Nanobody substitutions against a bacterial DUF4143 domain

A phenylalanine on one strand of the target, followed by a proline and a methionine, was the landmark of this site on a bacterial DUF4143 domain-containing protein. The binder was a nanobody. All complexes here were modeled, and every binding outcome is a prediction drawn from those models, with nothing measured.

Target: MGIENFNNLLAHPVVGGSWEGFVIENIMSVAPARMQPYFYRSAGGAEADLILEFADGKKWAIEIKRNSAPSLSKGFYIACEDIQPDKRFVIYSGKDTFPMGDGVIATSLNAVMEEIMNY

Starting nanobody: QVQLVESGGGLVQAGGSLRLSCAASGSSISDYTMGWYRQAPGKQRDFLAVITSEGRTHYADSVKGRFTISRDNAKNTAYLQMNSLKVEDTAVYYCAAIKAGSLTTEYWGQGTQVTVSS

The two are predicted to dock like this:
């Protein structure tokens, strides 16, 4: 399993200056105690930009897209099959919330942050 | 809660048009984002189009320019106008409603079959 620690990701200069880094930093600003962030990759082609693991063992999988037209990658679908997360999101640059299929919700960064704060 | 029933499916020749309807009951759709999705056997459910309670639309690239989502809140109904149909559009088409501002409250119809013959 190709799970890499979020602390290594946060220290990487590219993450600190990117949309992805901005999203992750904002999510961590509202994170509950002992929530741990990861990213996920496997030899089988799985890719998830962000996995949140909560203290109760629940996991959320988050794909991070810059554009206003969200889409699902094959790698994200494979990652969700591997991880079986409790919630699945695509964070994009628009403000609207709608289902993408297979339990994935497209929504804004602010909406996901609010959901985390209500955890 | 909200119950959704799709209609208007059927057999159509490639290049033809079809209009799907999604009749809602139990609550007004005025507070809901309405969406259309499709699923072919053995495949994942694909997003096609949504229309928010405020009238903003989002389309999948595969149908943009060919499909048009609309809503009529007075009739409590959402529509999908499908033009220039292709054999690869063959699927079961589903309507969904998600309450505005909700990440968790969604309702699904039972689906209507669309078959496009060459």
């Amino acid at each position: 399993m190709g799970i890499e620690n979020f602390n290594n990701l946060l220290a990487h200069p590219v993450v600190g200056g990117s949309w992805e880094g901005f999203v992750i930093e904002n999510i961590m600003s509202v994170a509950p105690a002992r929530m741990q962030p990861y990213f996920y990759r496997s030899a089988g082609g799985a890719e998830a930009d962000l996995i949140l693991e909560f203290a109760d063992g629940k996991k959320w999988a988050i794909e991070i897209k810059r554009n206003s037209a969200p889409s699902l990658s094959k790698g994200f679908y494979i990652a969700c099959e591997d991880i079986q997360p409790d919630k699945r999101f695509v964070i994009y640059s628009g403000k609207d919330t709608f289902p993408m299929g297979d339990g994935v919700i497209a929504t804004s960064l602010n909406a996901v942050m609010e959901e985390i704060m209500n955890y | 809660q909200v119950q959704l029933v799709e209609s208007g499916g059927g057999l159509v020749q490639a290049g033809g048009s079809l209009r799907l309807s999604c009749a809602a009951s139990g609550s007004s759709i005025s507070d809901y984002t309405m969406g259309w999705y499709r699923q072919a056997p053995g495949k994942q459910r694909d997003f096609l189009a949504v229309i928010t309670s405020e009238g903003r639309t989002h389309y999948a690239d595969s149908v943009k320019g060919r499909f048009t989502i609309s809503r009529d809140n007075a009739k409590n109904t959402a529509y999908l106008q499908m033009n220039s149909l292709k054999v690869e559009d063959t699927a079961v088409y589903y309507c969904a409603a998600i309450k505005a501002g909700s990440l968790t409250t969604e309702y699904w119809g039972q689906g209507t079959q669309v078959t496009v013959s060459s």

Numbering runs sequentially along each chain, without an antibody scheme. Target residues are marked as such, and all others are the nanobody's.

Initially, framework residues Y37, F47 and W108 covered the target's F98, P99 and M100, with Y37 hydrogen bonding to the proline's backbone. CDR2 met target F98 and the loop carrying K95 and D96, while CDR3 reached toward a helix. Each mutant was made from and compared with the reference, the best design up to that point.

The first mutant, Y32L, replaced a CDR1 tyrosine with no steady target contact. It was predicted to be advantageous and became the reference. L32 made no steady contact either, although E106 now met target P99, so any effect was presumably indirect.

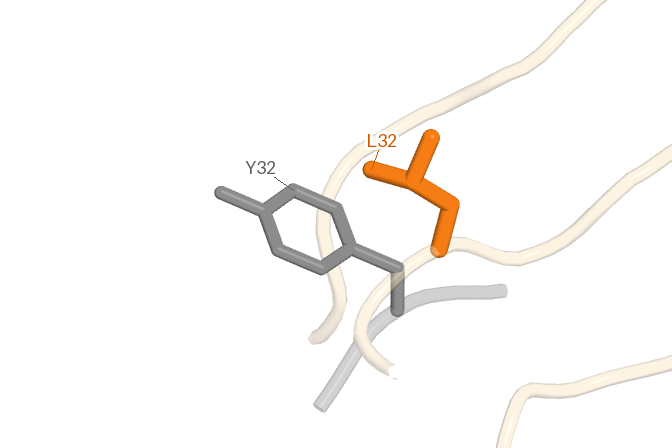
Y32L, with no target residue near enough to draw; close-ups show old side chains in gray, new ones in orange and target residues in blue. Dashes in these pictures mark polar contacts in a single prediction; the description keeps to bonds found in a majority of the models.

I98M+T104S changed CDR3, where I98 rested on target P99 and T104 grazed target K87. The pair was predicted to be advantageous, and both were kept. M98 spread across target T97, F98, P99 and I105, while S104 had no steady partner and E106 eased off the proline. The longer, unbranched methionine plausibly filled this patch better, though it was not tested alone.

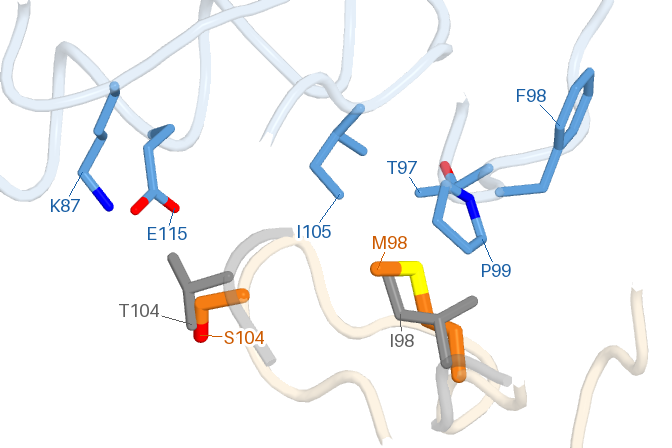
I98M+T104S with target K87, T97, F98, P99, I105 and E115.

R56M+M98I restored that isoleucine and replaced a CDR2 arginine that formed a salt bridge with target D96, close to target K95. The prediction was strongly damaging. M56 only brushed the aspartate and I98 retreated to target P99, so lost charge pairing and lost nonpolar coverage may both have mattered.

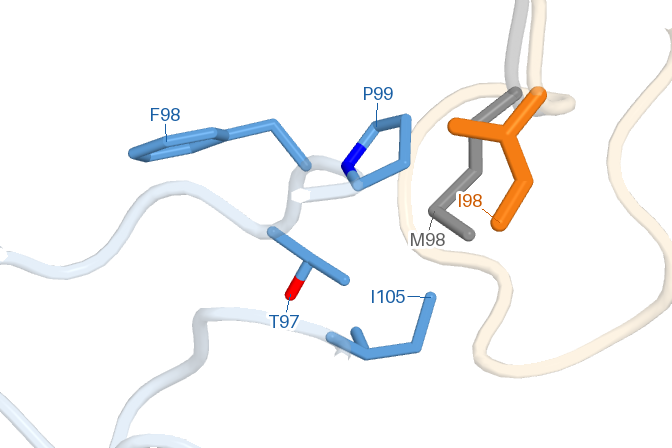
M98I beside target T97, F98, P99 and I105.

T52K+M98I paired the same reversal with a change to the CDR2 threonine lying against target D96. It was predicted to be severely damaging, and the model could not place the nanobody reliably. A lysine might have been too long there, but no dependable contacts were available to check.

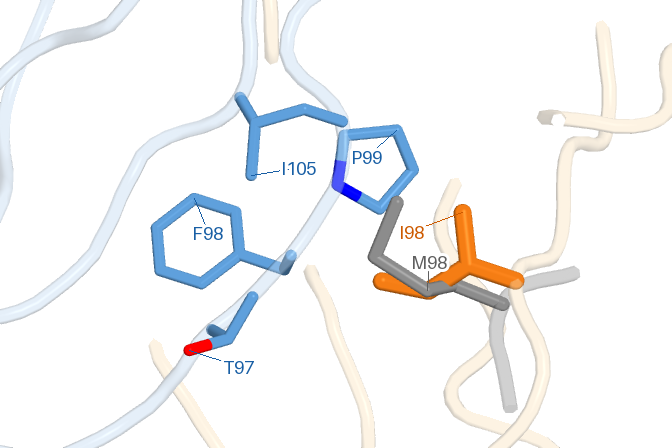
M98I with target T97, F98, P99 and I105.

In T33M+V50I+R56E, the original CDR1 threonine skimmed target T97 and F98, V50 sat on that phenylalanine, and R56 paired with target D96. This combination was predicted to be very damaging. M33 reached target F98 and P99, and I50 stayed on the ring. E56 bridged to target K95 but put a negative charge beside D96, a likely liability.

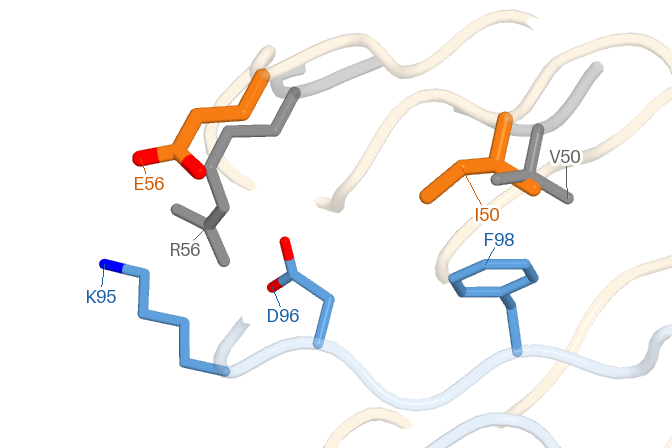
R56E and V50I near target K95, D96 and F98.

E54D shortened a CDR2 glutamate that lacked a steady partner. It was predicted to be tolerated, with essentially no change, and the reference stayed. D54 kept the charge and likewise stayed clear of the target.

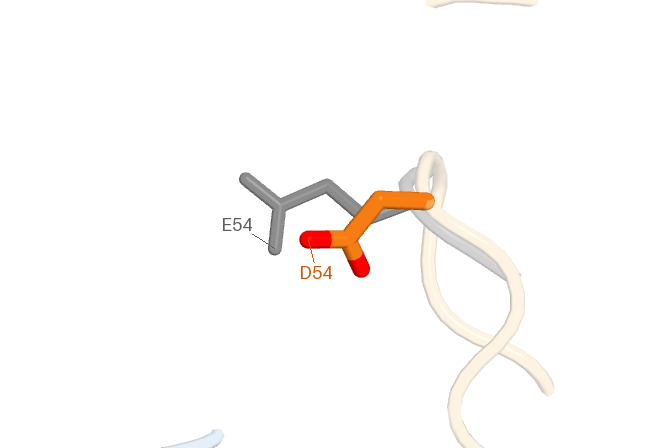
E54D, with no target residue within drawing range.

V50L+M98E+E106R altered two nonpolar residues touching target F98, plus a CDR3 glutamate at the fringe of target P99, G103 and I105. A heavily damaging result was predicted, with no trustworthy binding arrangement. Putting a charge on the patch that M98 had covered was one plausible cause.

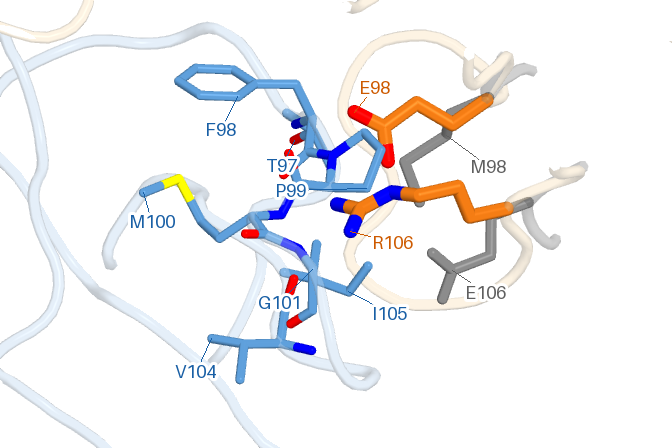
M98E and E106R laid onto the reference pose, near target T97, F98, P99, M100 and I105.

R56Y+H58V+M98T replaced the salt-bridging arginine, the methionine over the strand, and a CDR2 histidine that hydrogen bonded to target D96 and leaned on target F98. Together they were predicted to be highly damaging. Y56 found no steady partner, V58 touched target A69 instead, and T98 retained only target P99. The weakened hold on both aspartate and phenylalanine probably contributed.

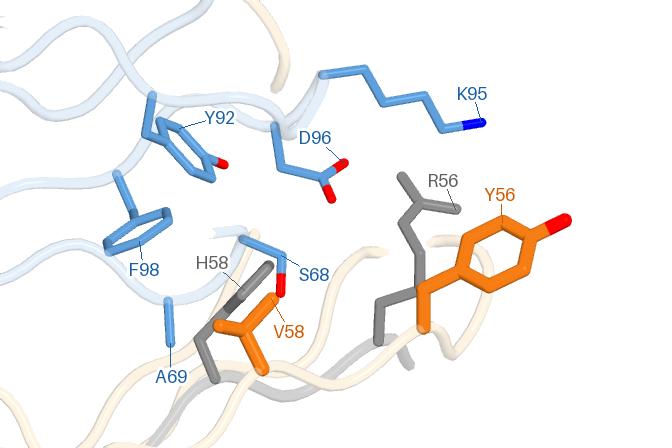
H58V and R56Y with target A69, Y92, K95, D96 and F98.

R56D+Y59H changed the arginine paired with target D96 and a CDR2 tyrosine that lightly touched target A69. The mutant was predicted to be strongly damaging. H59 kept that light touch, while D56, like E56, bridged to target K95 but faced the like charge of D96. This suggested that pairing with the lysine was a poor exchange for pairing with the aspartate.

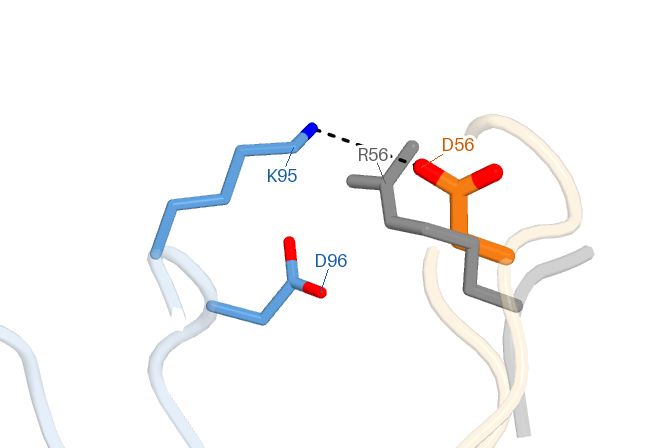
R56D beside target K95 and D96.

M98T+L103G shrank the strand-covering methionine and a CDR3 leucine nestled among target F89, T97, T107, A111 and E115. The predicted effect was damaging, though less dramatically so. The pose shifted, T98 held only target P99, and G103 merely skirted the strand region. H58 gained target Y92, but Y37 and W108 lost contacts. Removing so much nonpolar surface probably loosened CDR3's seat.

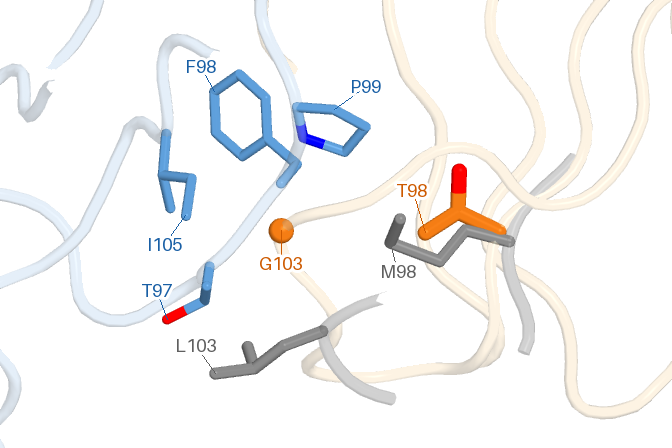
L103G and M98T near target T97, F98, P99 and I105, with the old binder laid onto the new pose.

M98F+L103I+E106D changed the same two residues along with the glutamate bordering target P99. It was predicted to be severely damaging. In a shifted pose, the nanobody's F98 met target F98 and P99 but missed T97 and I105. I103 lost target T97, and D106 had no steady contact. T33 gained a hydrogen bond to target D96 and E54 a salt bridge to target K95, evidently without compensating. The rigid ring may have fitted poorly.

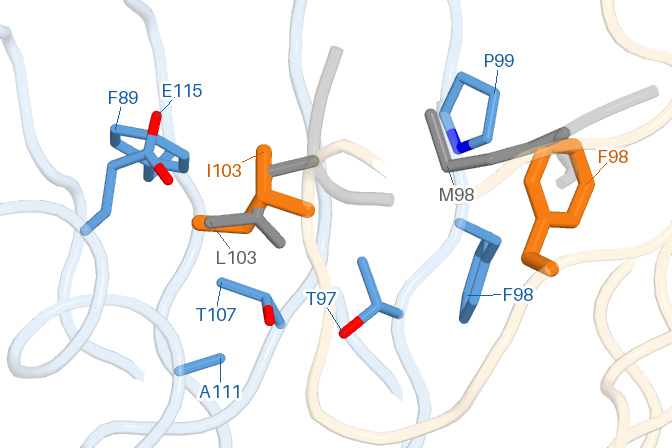
L103I and M98F among target F89, T97, F98, P99, T107, A111 and E115.

S102Y+E106Y put tyrosines at two CDR3 positions that had grazed target T97 and the target P99 region, respectively. The prediction came out very damaging. Y102 still only grazed the threonine, while Y106 settled against target P99 and I105. These contacts did not explain the loss.

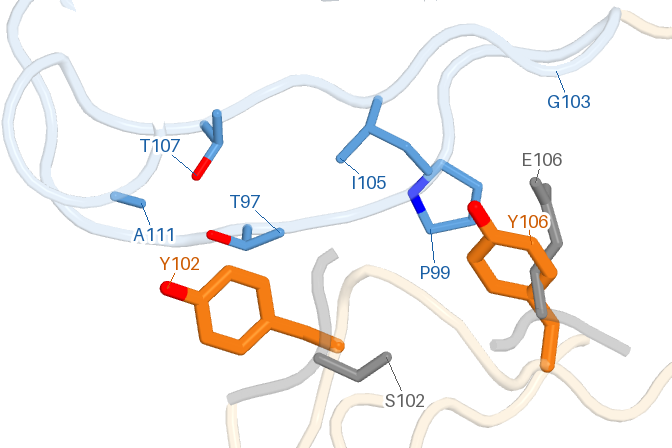
E106Y and S102Y near target T97, P99, G103, I105, T107 and A111.

S28T+H58L+M98L changed a noncontacting CDR1 serine, the histidine on target D96 and F98, and the methionine over the strand. It was predicted to be tolerated, about level with the reference, and was not kept. T28 remained out of contact, L58 held the phenylalanine without the hydrogen bond, and L98 reproduced methionine's coverage. Elsewhere, E106 gained a hydrogen bond to target G103's backbone, while Y37 and L103 each lost some contact. Leucine thus appeared to be a workable alternative at 98.

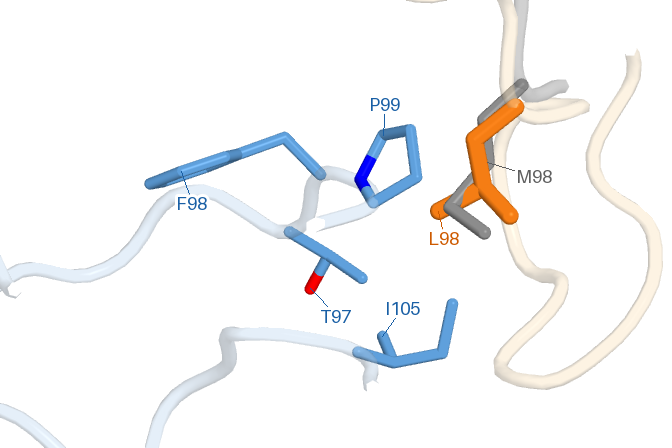
M98L against target T97, F98, P99 and I105.

H58L+L103M+E106N replaced that same histidine, the leucine between target F89 and the helix, and the glutamate bordering target P99. The trio was predicted to be advantageous and became the reference. L58 touched target Y92 as well as F98, M103 retained leucine's partners except target T97, and N106 rested on target P99. W108 gained target P99 and M100, while Y37 lost the latter. Better packing around the aromatics and proline may have helped, but no single substitution could be credited.

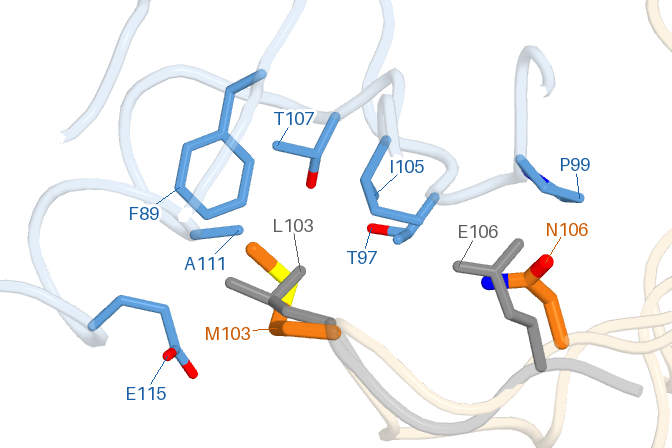
L103M and E106N with target F89, T97, P99, I105, T107, A111 and E115.

S28T+A100R changed CDR1 and CDR3 residues without steady target contacts. The pair was predicted to be tolerated but brought no gain, so it was dropped. Neither new side chain engaged the target, which probably explained the indifference.

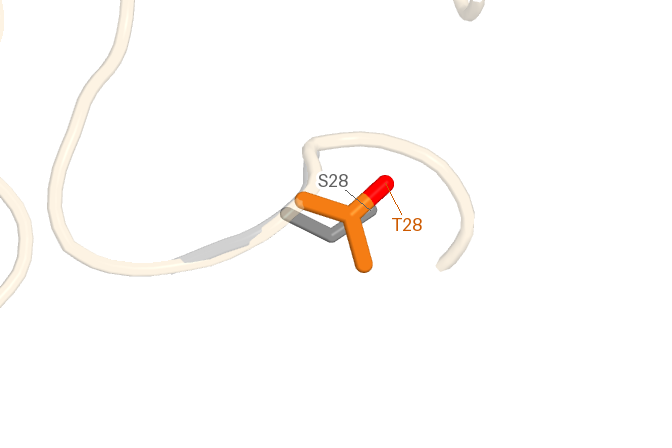
S28T, with no target residue close enough to show.

V50K+L58I altered the valine on target F98 and the leucine spanning target Y92 and F98. It was predicted to be heavily damaging, and no reliable pose emerged. Burying a lysine against the phenylalanine was a likely problem, although isoleucine's different branching could have contributed.

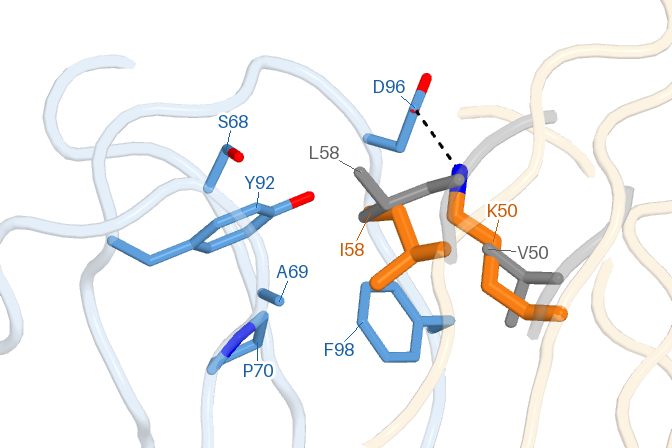
L58I and V50K near target A69, P70, Y92, D96 and F98.

K99R exchanged a CDR3 lysine that had no steady partner. It was predicted to be tolerated, leaving the reference unchanged. R99 preserved the charge and also made no lasting contact.

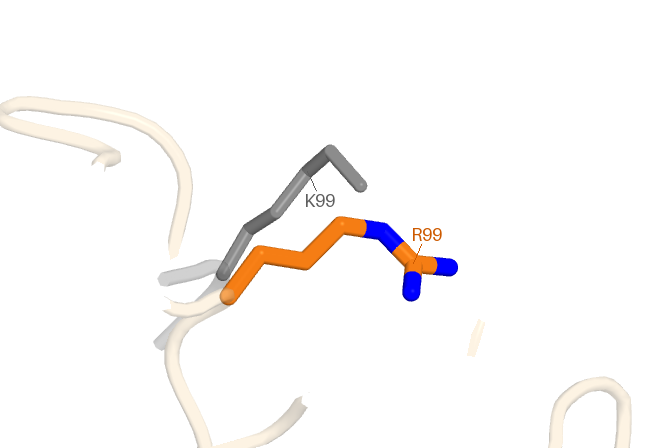
K99R, with no target residue near enough to appear.

T52S+M98F+M103I changed the threonine against target D96 and the methionines on the strand and by the helix. The outcome was predicted to be strongly damaging. The pose shifted, S52 only brushed the aspartate, and the nanobody's F98 again missed target T97 and I105. I103 kept its partners and T33 hydrogen bonded to target D96, but L58 lost target Y92. Both mutants combining M98F with I103 shifted and fared badly, suggesting a shape mismatch from one or both.

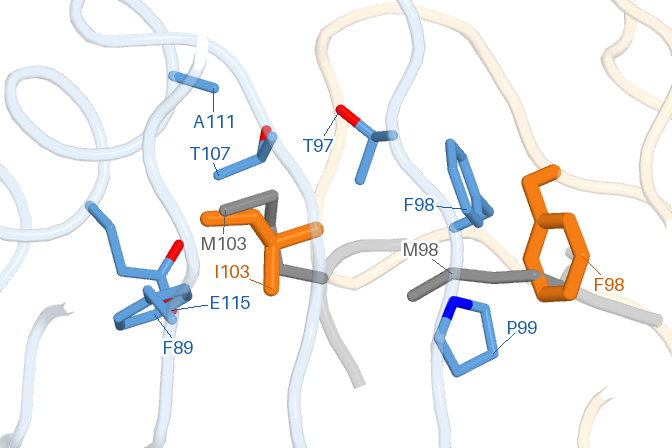
M103I and M98F among target F89, T97, F98, P99, T107, A111 and E115.

The best design overall was Y32L+H58L+I98M+L103M+T104S+E106N. It was predicted to bind far better than the starting nanobody, with a confidently modeled interface.

Final nanobody: QVQLVESGGGLVQAGGSLRLSCAASGSSISDLTMGWYRQAPGKQRDFLAVITSEGRTLYADSVKGRFTISRDNAKNTAYLQMNSLKVEDTAVYYCAAMKAGSMSTNYWGQGTQVTVSS

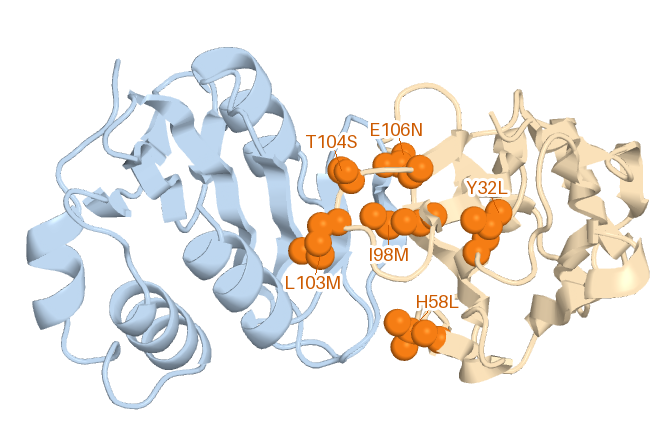
The final complex, with the target pale blue, the nanobody pale orange and side chains differing from the start as orange spheres.

For this target, the predictions favored largely nonpolar coverage of its F98, P99 and M100. Y37, F47 and W108 supplied the framework's share, with compact V50 and leucine at 58 beside the phenylalanine. Position 98 favored methionine or leucine, reaching from target T97 to I105, and 103 favored the same pair between target F89 and the helix. At the polar edge, the favored arrangement was R56 paired with target D96, with T52 alongside and N106 over by the target's proline.

The predictions argued against replacing R56, especially with an acid, against charges at 50 or 98, and against beta-branched or aromatic residues at 98. Glycine or isoleucine at 103 and tyrosines at 102 and 106 also appeared only in damaging mutants. All these warnings came from combined substitutions, so individual blame remained uncertain. The changes tried at 28, 54, 99 and 100 made little predicted difference.